# Mutating a minibinder against a bacterial four helix bundle protein

The target was a four helix bundle protein from bacteria.

Target sequence: MHLGAMHKYRSLAIWRRAHELLLVTLRATDAAYHPRSRALFDQIRRSVISVEANFVEGYALGTPLQFRRHLRIALGSAAEAECLLRAAKELGYLRPEVVQDAAGKLNEILAMLFGLLRKPLPSKS

Starting minibinder: NLTKKERLRKLKKASYELAALQVKANGQEEEAEQLFEIAEEIVEKYADSSEEEFVEAIAKKLKPEYRKDFKEAYKDASKTQTKVMQ

Predicted structure:
């Protein structure tokens, strides 16, 4: 583990956006909670938590393969969150402006994750 | 609203950070370590420089074999961060 690098991930734009997304989404799903939306909101919450958690785990593990593996999980989780937030808006469980705010943060995170994963590892296996 | 100067400063810092992460994700461990070590010195020292001067200052601190790779990674990262910051 790189001791110096561990503390610096909090200054990274990708982490800051993921953390902001986490807080916004959890607050919104708390404020708008309803028994009918429980299953959808639980999945939305799990997906946005997964974005930040996987970025941090991949960053901390230090090998390129492990970093990329976690980045791919973060990417899938961000895409899932985007789709589920759209569903919450279409069902009327979350207000459009709340969803638009979270979607904007997700679009930034997706752009950065795609950039990180654009090049494959050198040809092998 | 950020001034033009502040926006450039933020763009350079964010682009550098993303480029270092790209290098790490691409398997260039030694290059990534050098980039993370350089960051504190260069980001502050060249905070008001042009983007070209900033990139060249970083490249000069890298081993010669990493310079082309870094410049490519920074270009990609800067394109992404320009889009994100709009």
């Amino acid at each position: 583990m790189h001791l110096g690098a561990m503390h610096k991930y909090r200054s990274l734009a990708i982490w800051r956006r993921a953390h902001e997304l986490l807080l916004v989404t959890l607050r919104a799903t708390d404020a708008a909670y309803h028994p009918r939306s429980r299953a959808l909101f639980d999945q939305i919450r799990r997906s946005v938590i997964s974005v930040e958690a996987n970025f941090v785990e991949g960053y901390a593990l230090g090998t390129p393969l492990q970093f990329r593996r976690h980045l791919r999980i973060a990417l899938g989780s961000a895409a899932e969150a985007e789709c589920l937030l759209r569903a919450a808006k279409e069902l009327g469980y979350l207000r459009p402006e709340v969803v638009q705010d979270a979607a904007g943060k997700l679009n930034e995170i997706l752009a950065m994750l795609f950039g990180l994963l654009r090049k494959p590892l050198p040809s092998k296996s | 609203n950020l001034t033009k100067k502040e926006r450039l400063r933020k763009l350079k810092k964010a682009s550098y950070e993303l480029a270092a992460l790209q290098v790490k994700a691409n398997g260039q461990e030694e290059e990534a370590e050098q980039l993370f070590e350089i960051a504190e010195e260069i980001v502050e020292k060249y905070a008001d420089s042009s983007e070209e001067e900033f990139v060249e200052a970083i490249a000069k601190k890298l081993k010669p074999e990493y310079r082309k790779d870094f410049k490519e990674a920074y270009k990609d990262a800067s394109k992404t961060q320009t889009k994100v910051m709009q």

Every structure and binding outcome here was predicted by computer, and none was measured in an experiment.

## E17K/N26E

The first variant changed two residues in the binder's helix 1. Glu17 had rested against target Leu12, while Asn26 only grazed the target. The result was a large predicted loss, and the variant could not be placed reliably. Reversing the charge at position 17 may have disturbed its fit, though the two mutations were not separated.

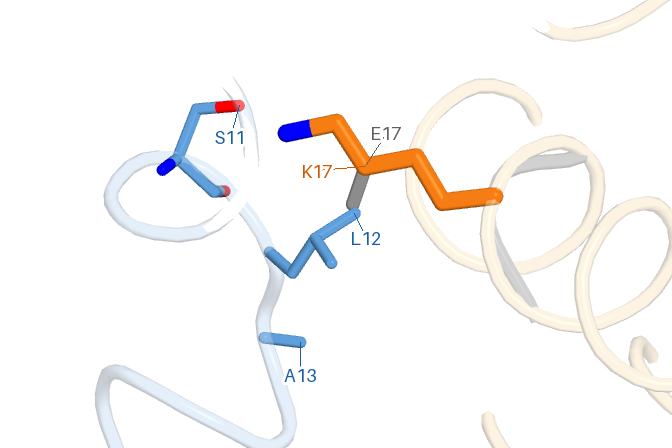
E17K overlaid on the earlier pose, with the old side chain gray, the new one orange and target Ser11, Leu12 and Ala13 blue. The close-ups each come from a single predicted structure, whose polar contacts are dashed; the discussion ignores those that don't recur across predictions.

## V23L/V43I/L62M

These conservative swaps fell in helix 1, helix 2 and a loop, at residues with no lasting target contact. Predicted binding was essentially unchanged. The new side chains also stayed clear of the target, which probably explains why, and the starting design remained the current lead.

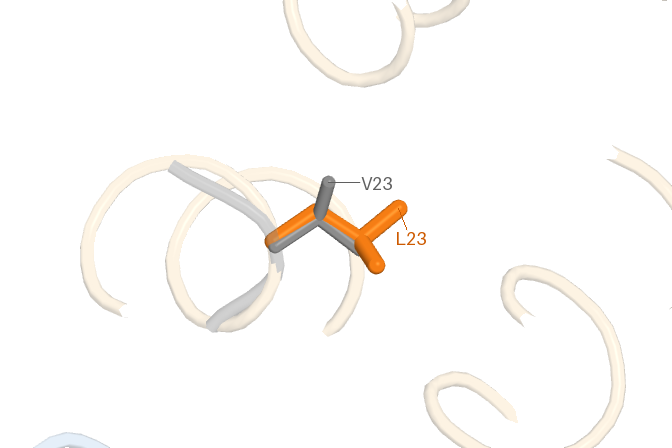
V23L, with no target residue near enough to draw.

## A25E/V84Y

Binder Ala25 lay against target Phe67 and made a backbone hydrogen bond to Arg68, while Val84 in helix 4 touched target Glu108. Replacing both brought a predicted loss. No dependable pose emerged, so the cause is uncertain: a charge beside an aromatic ring and a bulky tyrosine are both plausible.

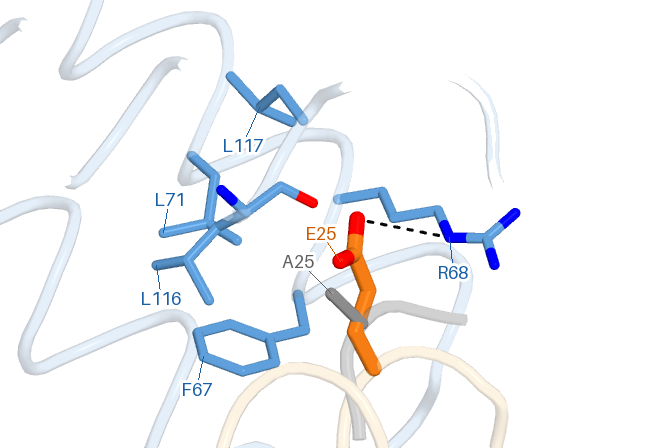
A25E among target Phe67, Arg68, Leu71, Leu116 and Leu117.

## T80I/V84I

In helix 4, Thr80 sat against target Ala111 and Met112, and Val84 against target Glu108. Two isoleucines gave a predicted gain and made this variant the current lead.

Both kept the old contacts, and Ile84 also reached target Met112. Binder Gln22 now hydrogen-bonded to the backbone of target Gly115. Isoleucine is branched like threonine and valine but offers more nonpolar surface, so the pair probably covered the methionine better.

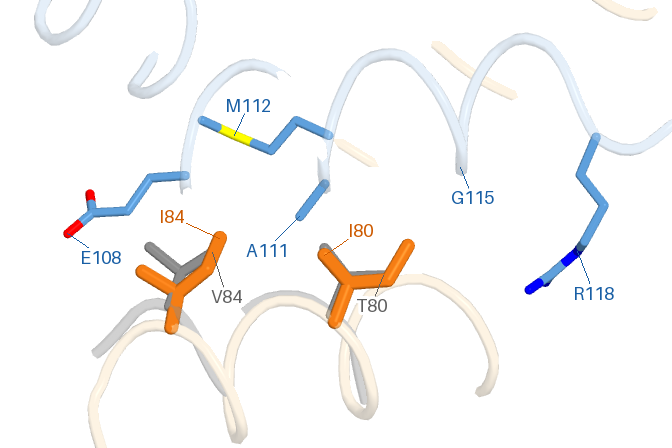
T80I/V84I facing target Glu108, Ala111, Met112, Gly115 and Arg118.

## L21W/Q81L

Binder Leu21 nestled among target Leu12, Phe55, Tyr59 and Leu116, whereas Gln81 only brushed target Met112. A large predicted loss followed, with no trustworthy placement of the binder. Tryptophan may have been too big for the leucine's site, although Q81L could have contributed.

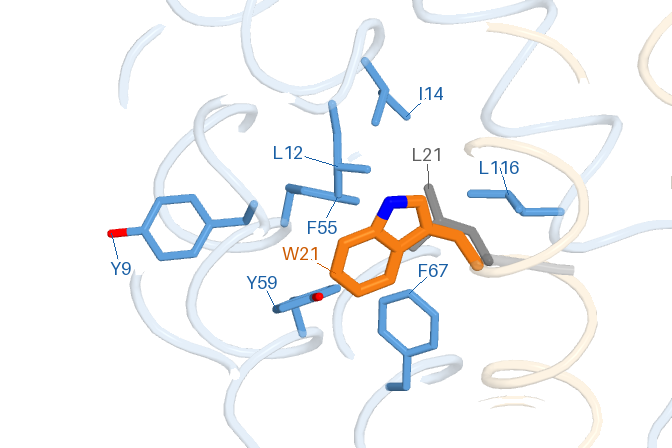
L21W overlaid on the earlier pose, with target Leu12, Phe55, Tyr59, Phe67 and Leu116.

## A25L/I80L

Leucine replaced both Ala25, beside target Phe67 and Arg68, and Ile80, which covered target Ala111 and Met112. The pair produced a predicted loss.

Leu25 extended to target Leu71 and Leu116, but Leu80 hardly met its partners, and binder Asp76 lost its salt bridge to target Arg118. A looser helix 4 may have outweighed the added contacts on helix 1.

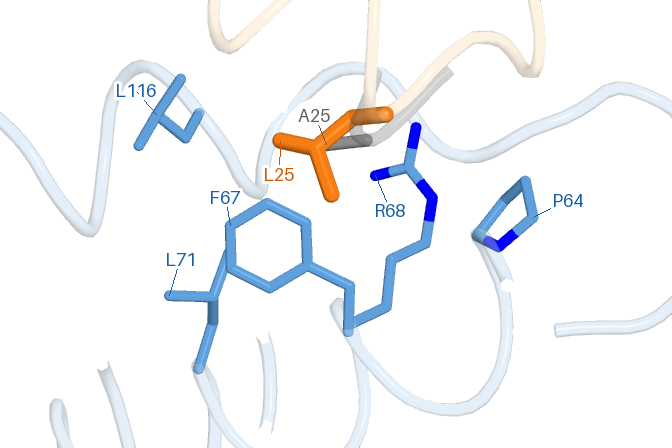
A25L near target Pro64, Phe67, Arg68, Leu71 and Leu116.

## N26E/D76E

Binder Asn26 skimmed the edge of the site, and Asp76 formed salt bridges with target Arg118 and Lys119. Two glutamates left the prediction about level. Glu26 stayed peripheral, and Glu76 leaned on target Arg118 without either bridge. Those bridges therefore looked dispensable, and E17K became the likelier cause of the first variant's loss.

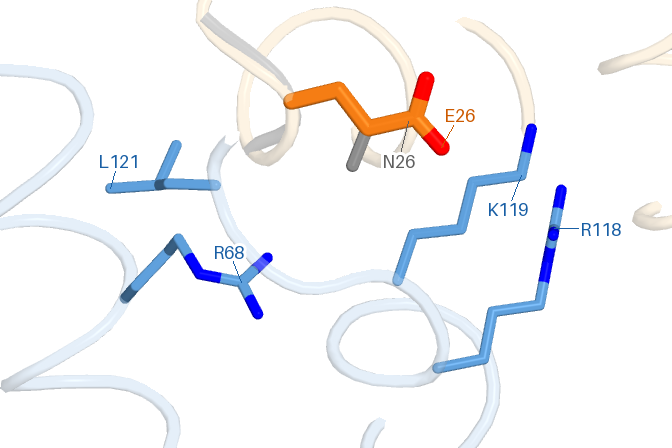
N26E beside target Arg68, Arg118, Lys119 and Leu121.

## L21I/E29D/S49G

Of these binder residues, Leu21 filled the target's hydrophobic site, Glu29 in helix 2 grazed target Gly62, and Ser49 sat in a loop without stable contact. The predicted loss was large.

Ile21 touched target Leu12, Phe67 and Leu116 but no longer Phe55 or Tyr59, and several polar contacts elsewhere disappeared. Isoleucine branches closer to the backbone than leucine, so shape probably mattered here as well as hydrophobicity.

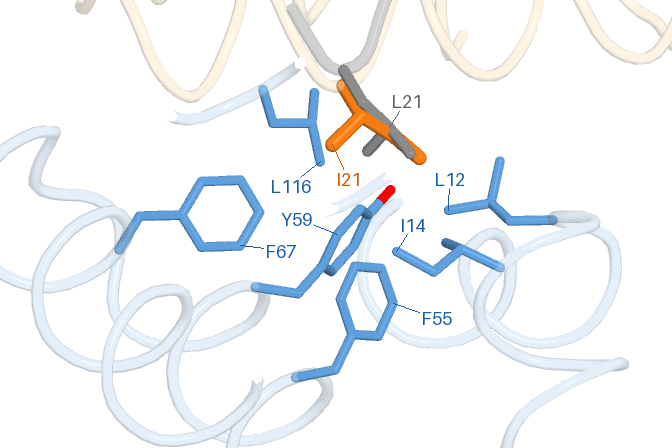
L21I among target Leu12, Ile14, Phe55, Tyr59, Phe67 and Leu116.

## K24L/F36K/D76S

Binder Lys24 lay across target Tyr59 and Phe67, binder Phe36 touched the same tyrosine, and Asp76 held its salt bridges. Changing all three made little predicted difference. Leu24 met target Pro64 and Phe67, while Lys36 and Ser76 kept only faint contacts. Gains and losses may have cancelled, and the current lead stayed.

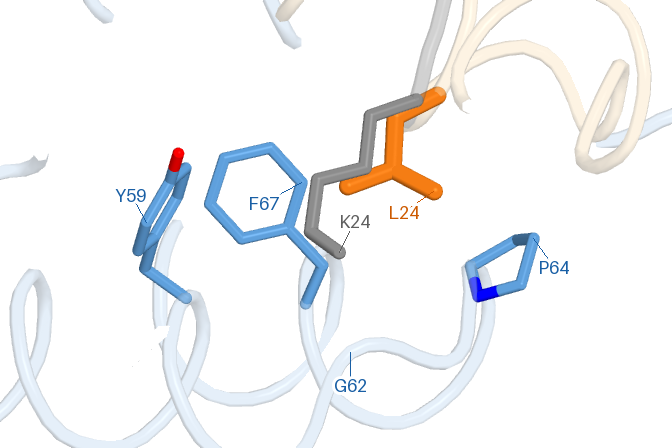
K24L next to target Tyr59, Gly62, Pro64 and Phe67.

## E17M/Q22F

Two polar residues in helix 1 became hydrophobic. Glu17 had touched target Leu12 and hydrogen-bonded to the backbone of Ala13; Gln22 did likewise with target Leu116 and Gly115. This caused a large predicted loss and left the pose uncertain. Neither new side chain could replace those hydrogen bonds, which may be part of the reason.

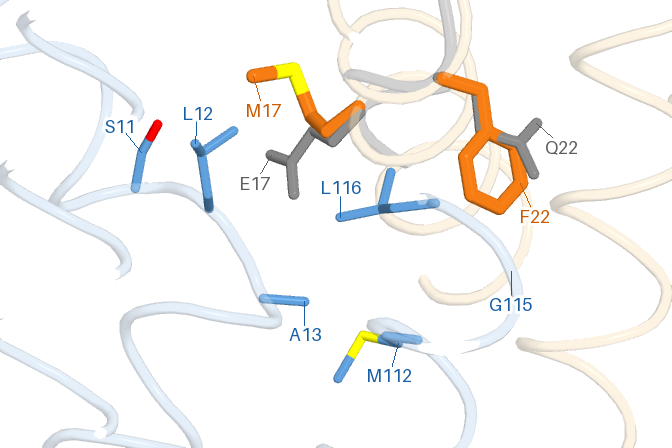
E17M/Q22F overlaid on the earlier pose, with target Ser11, Leu12, Ala13, Met112, Gly115 and Leu116.

## K24M/Q81E

This variant changed Lys24, lying on target Tyr59 and Phe67, and Gln81, which scarcely reached target Met112. It delivered a large predicted gain and became the current lead.

Met24 spread over target Leu3, Gly62, Thr63, Pro64 and Phe67, and Glu81 formed a salt bridge with target Arg17, which binder Ile84 now touched too. A flexible, uncharged chain likely suited the first patch and a negative charge the second, but neither mutation was tested alone.

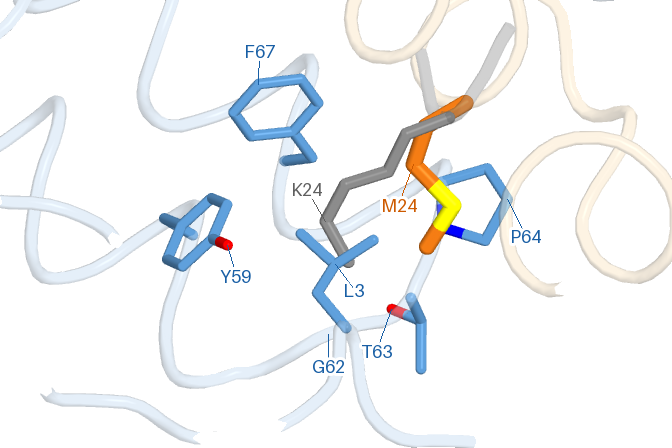
K24M with target Leu3, Tyr59, Gly62, Thr63, Pro64 and Phe67.

## A25I/N26Y/E72Q

Ala25 still adjoined target Phe67 and Arg68. Binder Asn26 and Glu72 both engaged target Lys119, the latter through a salt bridge. Together the mutations gave a predicted loss.

Ile25 and Tyr26 both reached more of the target, with Tyr26 hydrogen-bonding to the backbone of target Leu117. However, Gln72 lost the bridge, and binder Met24 and Glu29 left target Pro64, perhaps costing more than was added.

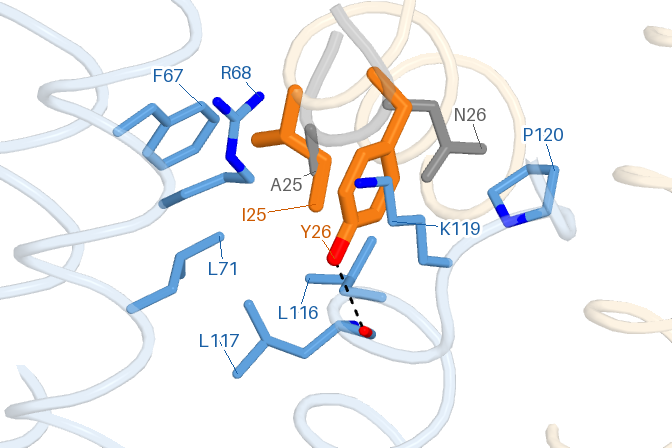
A25I/N26Y near target Phe67, Arg68, Leu71, Leu116, Leu117, Lys119 and Pro120.

## A25F/E81W

Aromatic rings replaced Ala25, next to target Phe67, and Glu81, the partner of target Arg17. The outcome was a large predicted loss. Phe25 reached as far as target Leu117, and Trp81 lay on target Ala13 and Met112. Losing the salt bridge, crowding position 25, or both could account for it.

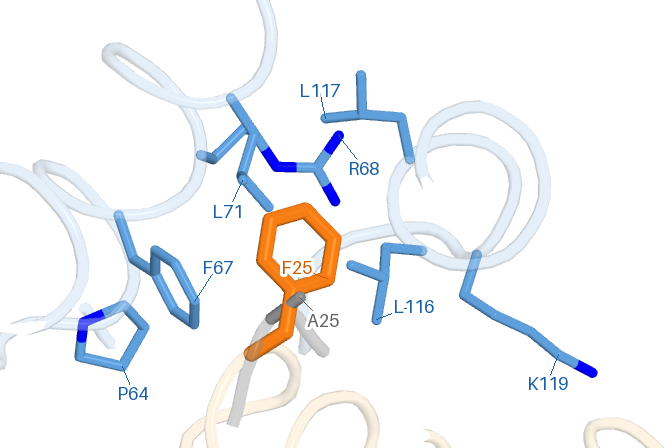
A25F among target Pro64, Phe67, Arg68, Leu71, Leu116, Leu117 and Lys119.

## E17D/G27S

Binder Glu17 touched target Leu12 and bonded to the Ala13 backbone, while loop residue Gly27 brushed target Pro64 and Leu121. These small changes led to a large predicted loss.

Asp17 kept the leucine contact but not the hydrogen bond, and binder Lys13 and Gln22 lost their bonds to the target backbone too. Aspartate, one carbon shorter, probably could not reach, although replacing a loop glycine may also have added strain.

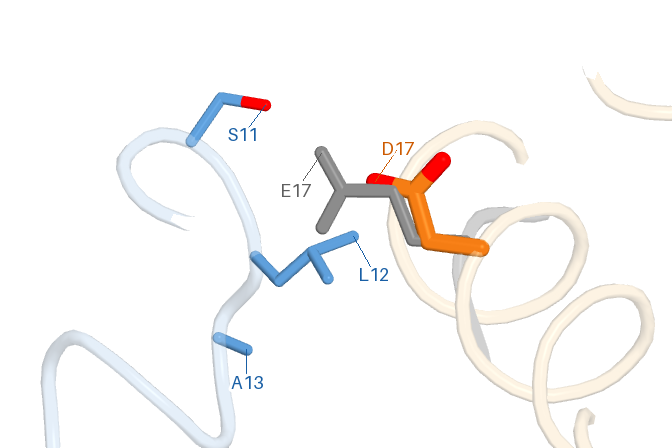
E17D beside target Ser11, Leu12 and Ala13.

## Q22F/E29D/E33D

Gln22 lay against target Gly115 and Leu116, bonding to the glycine's backbone. In helix 2, Glu29 and Glu33 touched target Met1, and Glu29 also met target Pro64. The variant showed a large predicted loss.

Phe22 kept its neighbors without the hydrogen bond, Asp29 largely withdrew, and Asp33 bonded to target His2. The ring may have fitted poorly, though the shortened acids could share the blame.

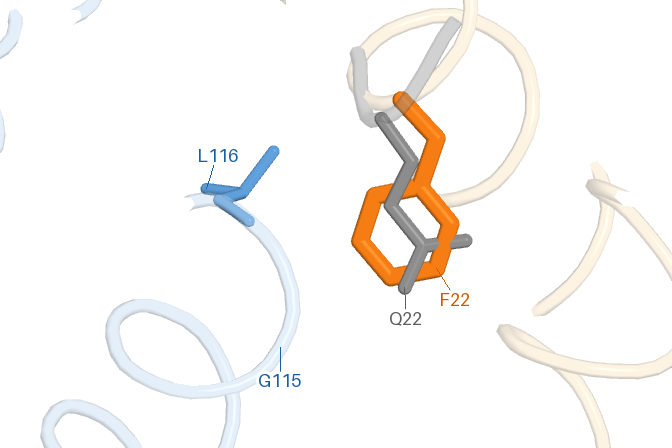
Q22F facing target Gly115 and Leu116.

## V23M/A25L/A73K

Binder Val23 and Ala73 had no persistent target contact, while Ala25 sat by target Phe67 and Arg68. A predicted gain made this variant the current lead.

Leu25 contacted target Phe67, Arg68, Leu71 and Leu116, while Met23 and Lys73 stayed off the interface. Binder Gln22 lost its hydrogen bond, so that bond appeared nonessential. Hydrophobic filling by Leu25 is the likeliest explanation, and would point to I80L in the earlier A25L/I80L loss, but indirect help from the other two mutations remains possible.

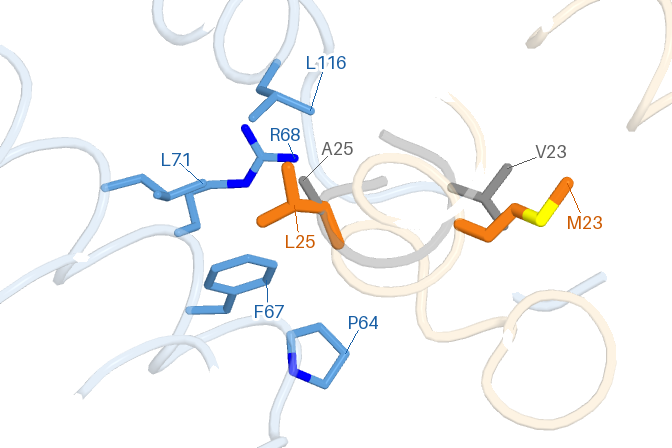
A25L and V23M, with target Pro64, Phe67, Arg68, Leu71 and Leu116.

## Q22Y/L25M

Gln22 now only skimmed target Gly115, Leu116 and Lys119, and Leu25 occupied the patch around target Phe67 and Leu71. Swapping both brought a large predicted loss, with no reliable pose to explain it. Every variant with a ring at position 22 had now fared badly, hinting at limited room, though methionine may also have fitted less well than leucine.

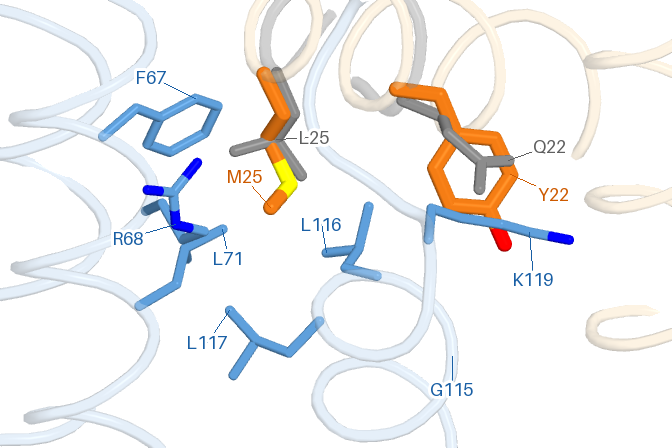
Q22Y/L25M near target Phe67, Arg68, Leu71, Gly115, Leu116, Leu117 and Lys119.

## The resulting design

The best design carried V23M/K24M/A25L/A73K/T80I/Q81E/V84I. It showed a large predicted gain over the start and a confidently modelled interface.

Final sequence: NLTKKERLRKLKKASYELAALQMMLNGQEEEAEQLFEIAEEIVEKYADSSEEEFVEAIAKKLKPEYRKDFKEKYKDASKIETKIMQ

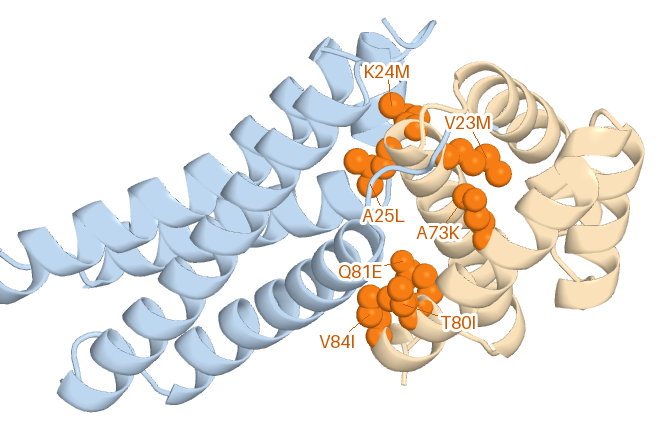
The final complex, with the target pale blue, the binder pale orange and side chains changed from the start as orange spheres.

## What this target wants from a binder

The predictions favor a nonpolar ridge on binder helix 1. Leu18 covers target Met112 and Leu116, while Leu21, Met24 and Leu25 together meet target Phe55, Tyr59, Phe67, Leu71 and Leu116. Beside the ridge, they favor long polar side chains, with Lys13 and Glu17 reaching the backbone of target Ser11 and Ala13. Binder Phe36 adds a contact with target Leu12.

On helix 4, they favor isoleucines at positions 80 and 84 around target Ala111, and a glutamate at 81 opposite target Arg17. Binder Asp76 pairs with target Lys119 but appeared replaceable.

Because mutations came in groups, the warnings are inferences. The predictions argue against shortening Glu17 or removing its negative charge, replacing Leu21 with isoleucine or tryptophan, putting leucine at 80, and placing aromatic rings at 22, 25 or 81. At position 25, leucine was the only replacement to feature in a predicted gain, suggesting that a matching shape matters more than simply touching more of the target.